# Designing a minibinder against BrxF

The surface this binder covers on BrxF, a P-loop-containing protein of the BREX-3 system from Bacillaceae, consists of helices bordered by loops and strands. It mixes hydrophobic side chains with polar and charged ones. The binder is a 64-residue miniprotein. All structures and effects on binding described here come from computation, not experiment.

Target sequence: MEDTLLYKIESELKSIHMRRHQLLFVVSESFNRDISFIAKQIGIPNINLNYELSKVLKNIPAKKRHRNVSNSLKQIVREKNSTILVIDHIEILYDPQLQQDPVALLEDISRNYTLIVSWSGKTNGENLVYADQDHVEYYKRDKTDGVILSQ

Starting binder: QRRRFAFTSDLLIYIVGIIEEFPKDKSDEDIIDIVYEELGKYVNEGDREVLEDRFKDFIKEVRK

Predicted structure:
């Protein structure tokens, strides 16, 4: 098999700019899935969202953080000075205290930026799932306008 | 109350604060141990392995 993840991503990127949501999910059930090498190979910025969002939210009182997630993420993305980015390690977005819909948030940003997003969860080819149904961080989106690449 | 330990924003923010206070010469494993000593009474063994994998990656990124 000559195909690699990078080849598949580059293939999808050829047409992603024609979409309303320029969003590509790379889904793997394996923990420690590292796609920062994709950012290096393409020559684009990488965002570790668990780190970069935590760093910004640290300066906001806990009870006000949920109101500031969207704007904080938009600032992080804008400051990379690129119209295309890799985002990985997004688990912070599942925290119920932040009151976010992770896929809806990423879809909104992907109208103006091409996003290659690592999803550390499950897909049936159409949906995106994180955690077990009885977990406090459980998240399921039945369908997304984003493109899903599963391994 | 039956809750599984969550990978929450409060936890991530707390860990960022801890990591920024330590000298560069502490190993990633030492920092994981410090975090777990404080949180270890609330995390069962099944969840610990998963959390250690995620903390190790997170800690490596913060300490670059």
């Amino acid at each position: 098999m000559e195909d690699t993840l990078l080849y598949k991503i580059e293939s999808e990127l050829k047409s992603i700019h024609m979409r309303r949501h320029q969003l590509l999910f790379v889904v793997s059930e394996s923990f420690n899935r590292d796609i920062s090498f994709i950012a290096k190979q393409i020559g684009i910025p990488n965002i570790n969202l668990n780190y970069e969002l935590s760093k910004v939210l640290k300066n906001i009182p806990a009870k006000k953080r949920h109101r500031n997630v969207s704007n904080s993420l938009k600032q992080i993305v804008r400051e990379k000075n690129s119209t295309i980015l890799v985002i990985d390690h997004i688990e912070i977005l599942y925290d119920p205290q932040l009151q976010q819909d992770p896929v809806a948030l990423l879809e909104d940003i992907s109208r103006n930026y091409t996003l290659i997003v690592s999803w550390s969860g499950k897909t049936n080819g159409e949906n995106l799932v994180y955690a077990d149904q009885d977990h406090v961080e459980y998240y399921k989106r039945d369908k997304t306008d984003g493109v899903i690449l599963s391994q | 109350q039956r809750r599984r330990f969550a990978f929450t924003s409060d936890l991530l923010i707390y860990i960022v604060g801890i990591i920024e206070e330590f000298p560069k010469d502490k190993s990633d494993e030492d920092i994981i141990d410090i975090v777990y000593e404080e949180l270890g009474k609330y995390v069962n063994e099944g969840d610990r392995e998963v959390l250690e994998d995620r903390f190790k990656d997170f800690i490596k990124e913060v300490r670059k």

Mutations are always in the binder. Each mutant is built from and compared with the current lead, which is initially the starting binder.

## The N-terminal loop and the helical contacts

What happens when A6R, T8H and V50F are combined?

Prediction: Binding is essentially unchanged, and the mutations are not kept. Loop position 6 trades contact with target E137 for target V136, while position 8 in helix 1 still only grazes the surface. In helix 3, the bulkier F50 makes less contact with target F31 than valine does.

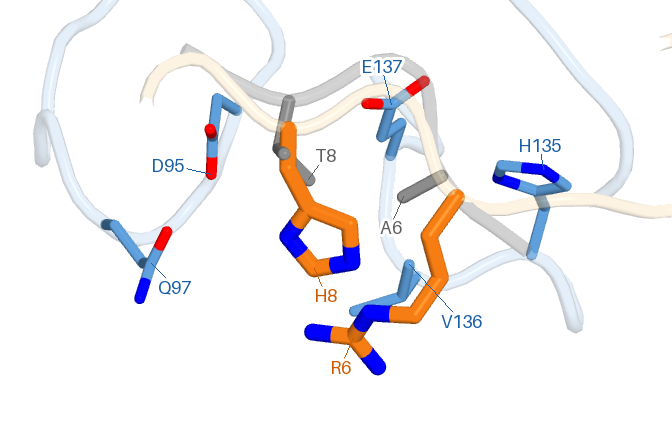
A6R and T8H near target D95, V136 and E137, with old side chains gray, new ones orange and target residues blue. In every panel, a dashed line is a polar contact in that particular model; the description keeps to bonds found in a majority of the models.

How does the binder respond to D10T and L12A in helix 1?

Prediction: Binding holds steady, so the current lead stays. Position 10 swaps a salt bridge with target R65 for a hydrogen bond to target Q97, and A12 loses leucine's packing against target N50 and I92. Compensation is plausible, since binder F7 now reaches both residues and binder R54 pairs with target E137.

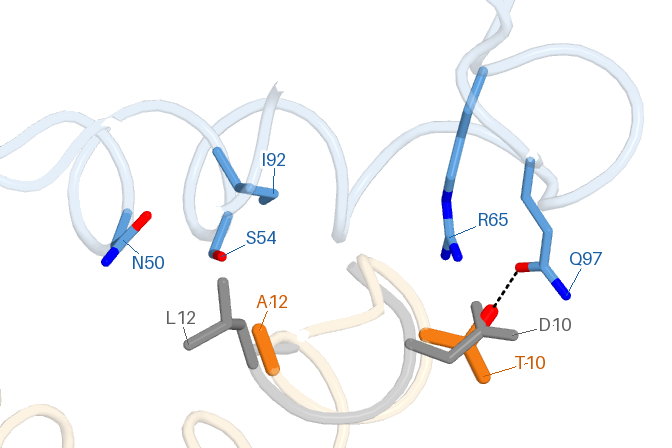
D10T and L12A near target N50, R65, I92 and Q97.

What is the effect of R4I with D10E?

Prediction: There is no appreciable change, and neither is adopted. In the loop, I4 rests against target H135, which arginine only brushes. The longer E10 keeps its charge but loses the salt bridge to target R65, perhaps offsetting that gain.

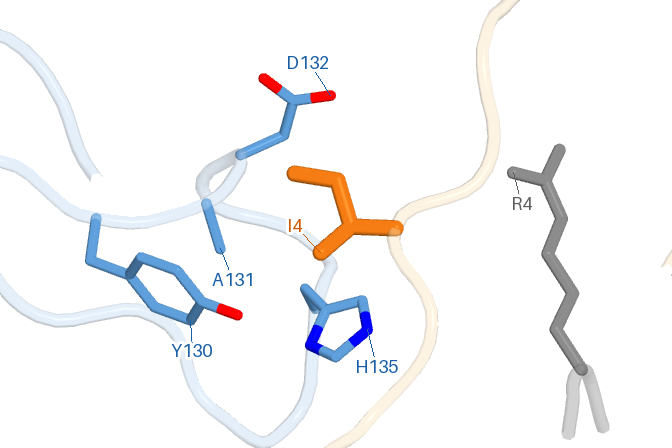
R4I near target Y130 and H135, with the old binder overlaid on the new pose.

Do F7Y and V62T alter binding?

Prediction: Binding stays about level, leaving the current lead in place. Y7 preserves phenylalanine's packing against target E91 and its backbone hydrogen bond to target E137. In helix 3, threonine is close to valine in shape and still lies against target Y51.

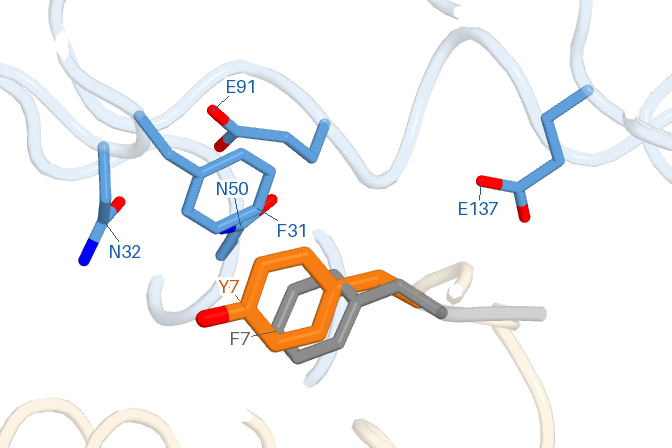
F7Y near target F31, E91 and E137.

What follows from F5V, A6I and D57E?

Prediction: The set is neutral for binding and is left behind. V5 gains a backbone hydrogen bond to target H135, and I6 meets target E137 as alanine does. Position 57 in helix 3 stays marginal, skimming target N32 instead of H89. Binder E61 leaves target N48 and approaches the like-charged target D34, a possible counterweight.

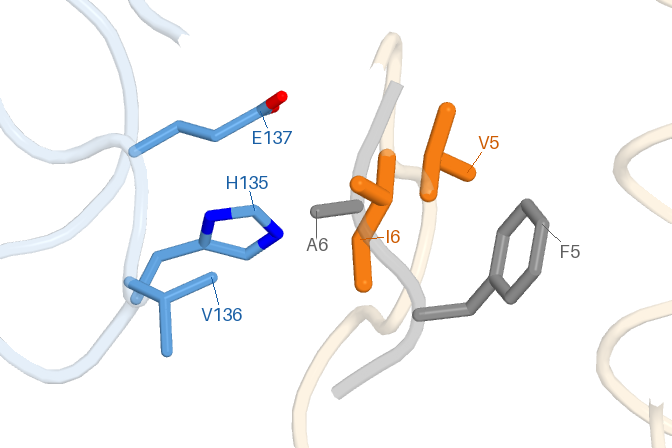
F5V and A6I beside target H135, V136 and E137.

How does F7W with L12N fare?

Prediction: Binding is much the same, and the current lead stands. W7 loses the packing against target E91 and the backbone bond to target E137, while the polar N12 only grazes target N50 and I92. These losses do not explain the neutral result.

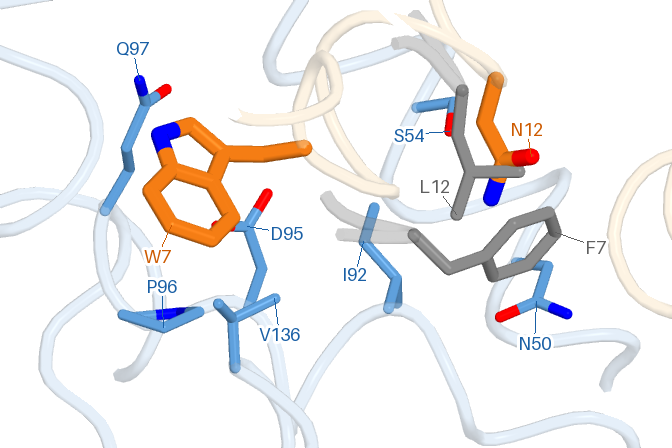
F7W and L12N near target N50, I92 and D95, with the old binder overlaid on the new pose.

## Helix 1 and the turn into it

What do F7N, S9M and F58H do together?

Prediction: They are predicted to weaken binding greatly and are discarded. In the current lead, F7 lies against target E91, S9 hydrogen-bonds to target D95, and F58 in helix 3 covers target N50 and Y51. Methionine lacks serine's hydroxyl, and histidine is more polar than phenylalanine. Either could matter, but the mutant has no reliable modelled pose from which to judge.

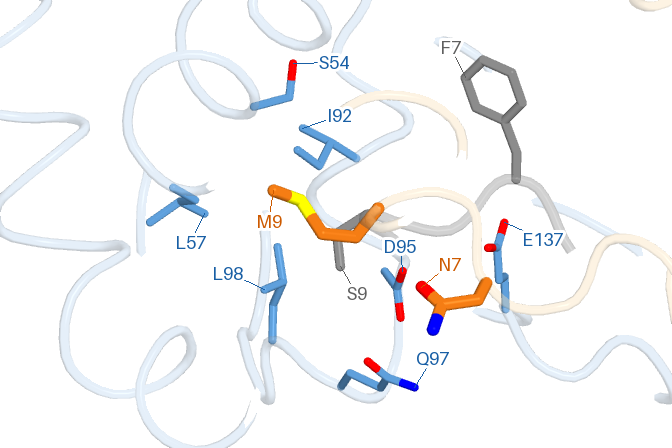
F7N and S9M near target I92, D95, L98 and E137.

What about F7S paired with F22Y?

Prediction: This pair is predicted to strengthen binding and becomes the current lead. The binder shifts, and S7 gives up target E91 and E137 to hydrogen-bond with target D95 and rest against target Q97. Binder T8 now hydrogen-bonds to target E137. A small hydroxyl side chain plausibly suits this polar patch. Loop position 22 makes no lasting target contact with either residue, though an indirect contribution remains possible.

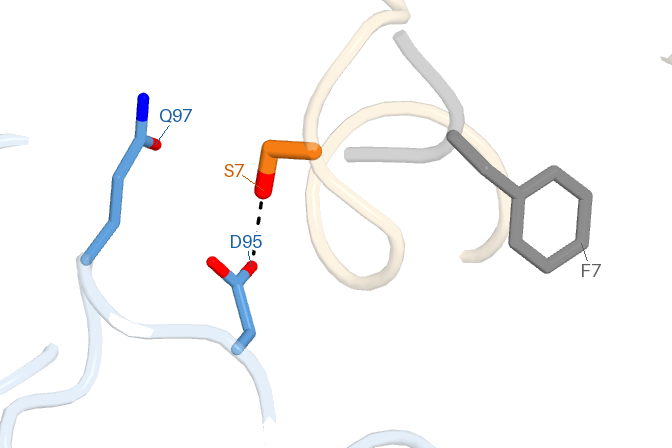
F7S beside target D95 and Q97, with the old binder overlaid on the new pose.

How do V16I, G17D and K64P affect the interface?

Prediction: Weaker binding is expected, so the mutant is dropped. In helix 1, I16 exchanges valine's contacts with target Y51 and K55 for target S54, while keeping target K58. D17 adds a salt bridge to target K58, which glycine only skims. However, P64 removes the C-terminal lysine's salt bridge to target D34, and binder D57 moves near that same acid. The cost may be partly electrostatic.

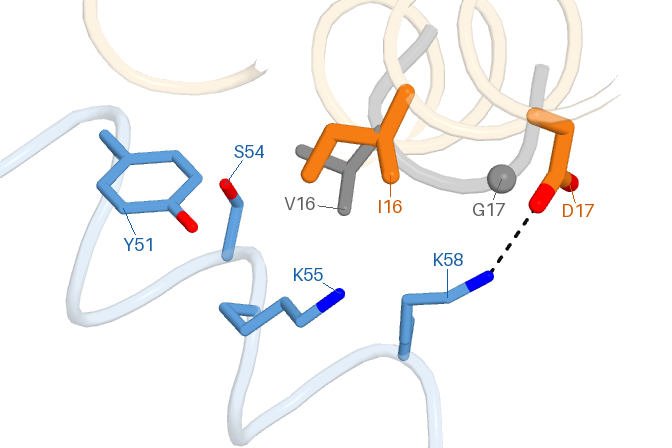
V16I and G17D near target Y51, S54, K55 and K58.

What happens when V16I accompanies L12F?

Prediction: The combination is predicted to strengthen binding and takes over as the current lead. F12 lies against target N50 and I92 as leucine does, but offers a broader hydrophobic face. I16 again trades target Y51 and K55 for S54. Binder R54 gains a salt bridge to target E137, and binder F58 reaches target S54, although binder K64 loses its bridge. Since V16I also appears in a weaker mutant, F12 is the likelier contributor, but it is not tested alone.

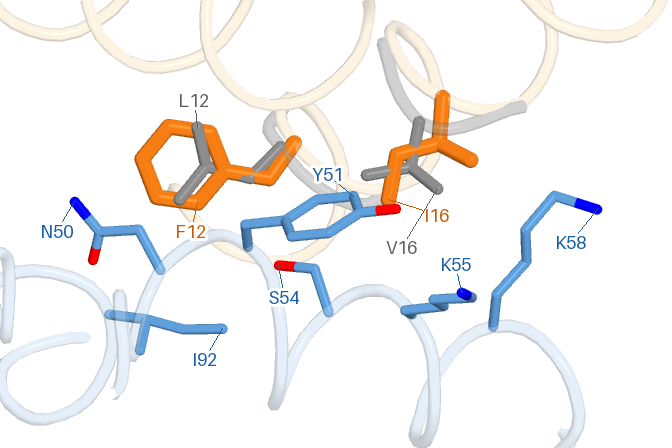
L12F and V16I near target N50, Y51, S54 and I92.

What is the outcome of T8I, S9T and L51F?

Prediction: Binding is predicted to strengthen, and all three pass into the current lead. I8 loses threonine's hydrogen bond to target E137 but adds a backbone bond to target D95. T9 keeps serine's backbone and side-chain bonds to that aspartate and its packing against target I92, though not L98. The start of helix 1 may thus grip target D95 more firmly. Position 51 in helix 3 has no steady target contact before or after, and individual credit cannot be assigned.

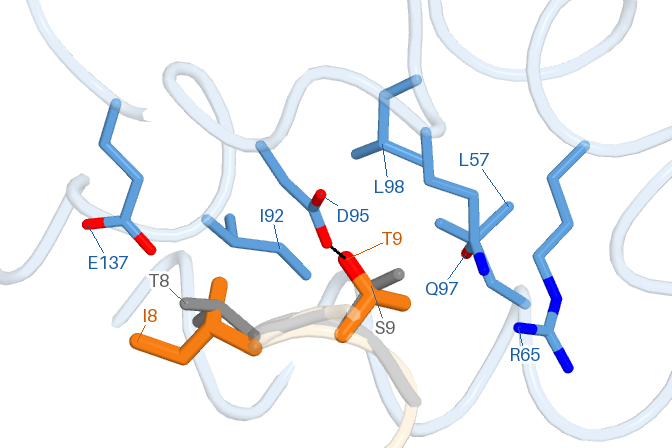
T8I and S9T near target I92, D95, L98 and E137.

## Helix 3 and the neighbouring face of helix 1

How does the binder take F12D with R54H?

Prediction: A large weakening is expected, and the current lead is retained. D12 makes only glancing contact with target N50 and I92, where phenylalanine packs. H54 touches target N50 but loses arginine's salt bridge to target E137. Alanine and asparagine at position 12 appear in neutral mutants of the starting binder, so lost bulk may matter less than placing a charge beside target I92 or breaking the bridge.

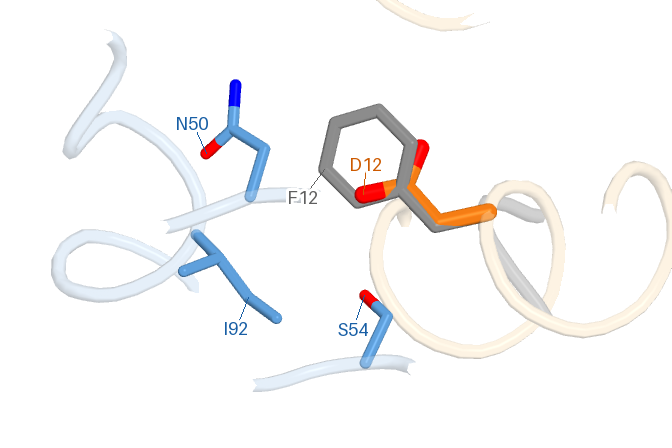
F12D near target N50, S54 and I92.

What results from I16V and R54E?

Prediction: This mutant is predicted to weaken binding sharply and is set aside. V16 keeps target Y51 but no longer reaches target S54. E54 loses the salt bridge to target E137 and finds no stable partner. Valine serves at position 16 in earlier leads, so the charge reversal is the likelier cause.

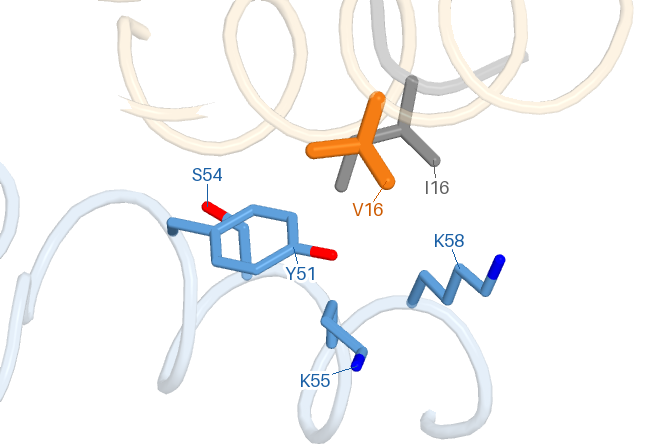
I16V near target Y51, S54, K55 and K58.

What do D53S and F58A in helix 3 change?

Prediction: Computed binding is much weaker, and neither is carried forward. S53 forms a hydrogen bond to target R33, where aspartate has no steady contact. A58, however, loses the ring's packing against target N50 and Y51. Both mutants that replace binder F58 fare very poorly, suggesting that the ring matters, although each carries other mutations.

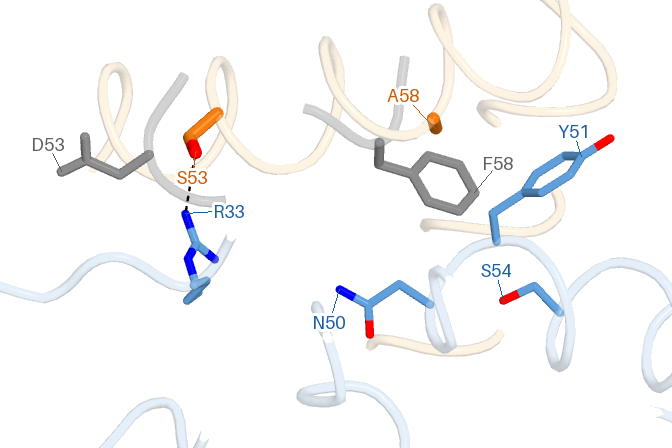
D53S and F58A near target R33, N50 and Y51.

How does F5P with V62Y compare?

Prediction: The pair is predicted to weaken binding, so the current lead remains. Loop position 5 has no persistent target contact either way. Y62 meets target Y51 as valine does, but binder I16 moves from target Y51 to K58, and binder E20 loses its salt bridge to target K58. The larger ring may disturb how helix 1 sits, though proline could also act through the backbone.

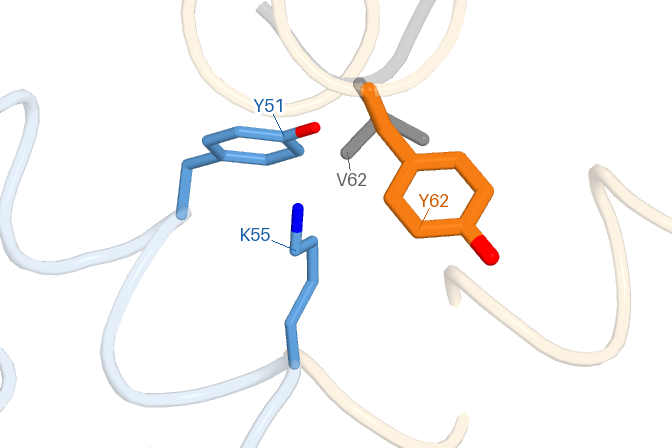
V62Y beside target Y51 and K55.

What happens when R54E comes with D57S?

Prediction: Binding is expected to weaken, and the mutant is not kept. E54 replaces the bridge to target E137 with one to target R33 and hydrogen-bonds to target N50 and H89, but it also sits near the like-charged target E91. S57 loses most of aspartate's packing against target H89. The new partners may explain why the loss is smaller than when R54E accompanies I16V.

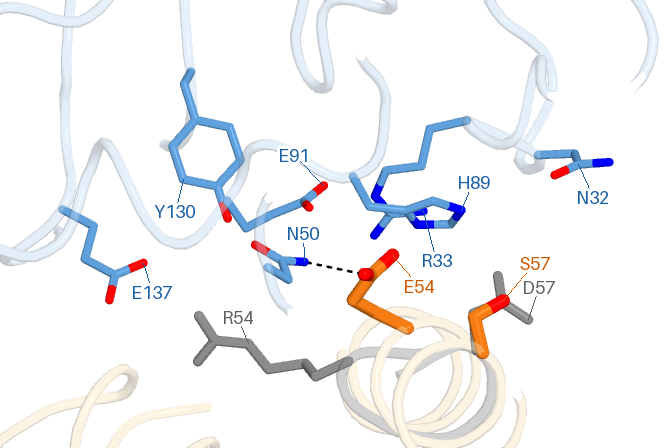
R54E and D57S near target R33, H89, E91 and E137.

## What this target wants from a binder

The best design carries F7S, T8I, S9T, L12F, V16I, F22Y and L51F. It has a confidently modelled interface and is predicted to bind far more strongly than the starting binder.

Final binder: QRRRFASITDLFIYIIGIIEEYPKDKSDEDIIDIVYEELGKYVNEGDREVFEDRFKDFIKEVRK

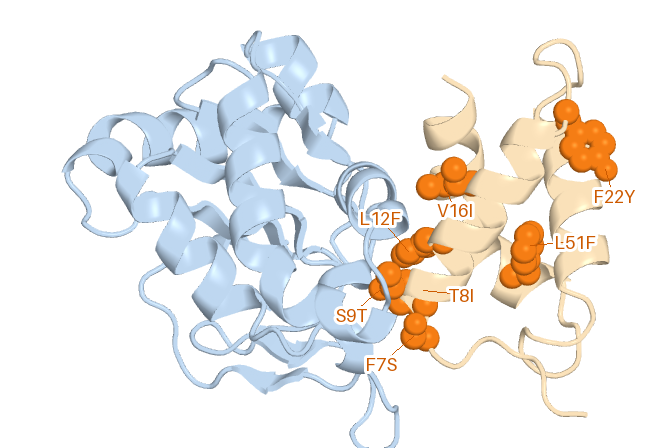
The final complex, with the target pale blue, the binder pale orange and side chains that differ from the start as orange spheres.

The predictions favor small hydroxyl side chains at binder positions 7 and 9 that hydrogen-bond to target D95, supported by the backbone at positions 8 and 9. Along helix 1, they favor hydrophobic packing: F12 against target N50 and I92, with I13 and I16 along the helix bearing target S54. Binder D10 and E20 pair with target R65 and K58, although the D10 bridge appears dispensable in the starting binder.

On helix 3, the predictions favor arginine at position 54 for the acidic target E137, phenylalanine at 58 over target N50 and Y51, and a compact side chain at 62 against target Y51. They argue against an acid at binder position 12 or 54, loss of the phenylalanine at 58, and a bulky ring at 62. Because every mutant combines mutations, these preferences are inferences about positions acting together.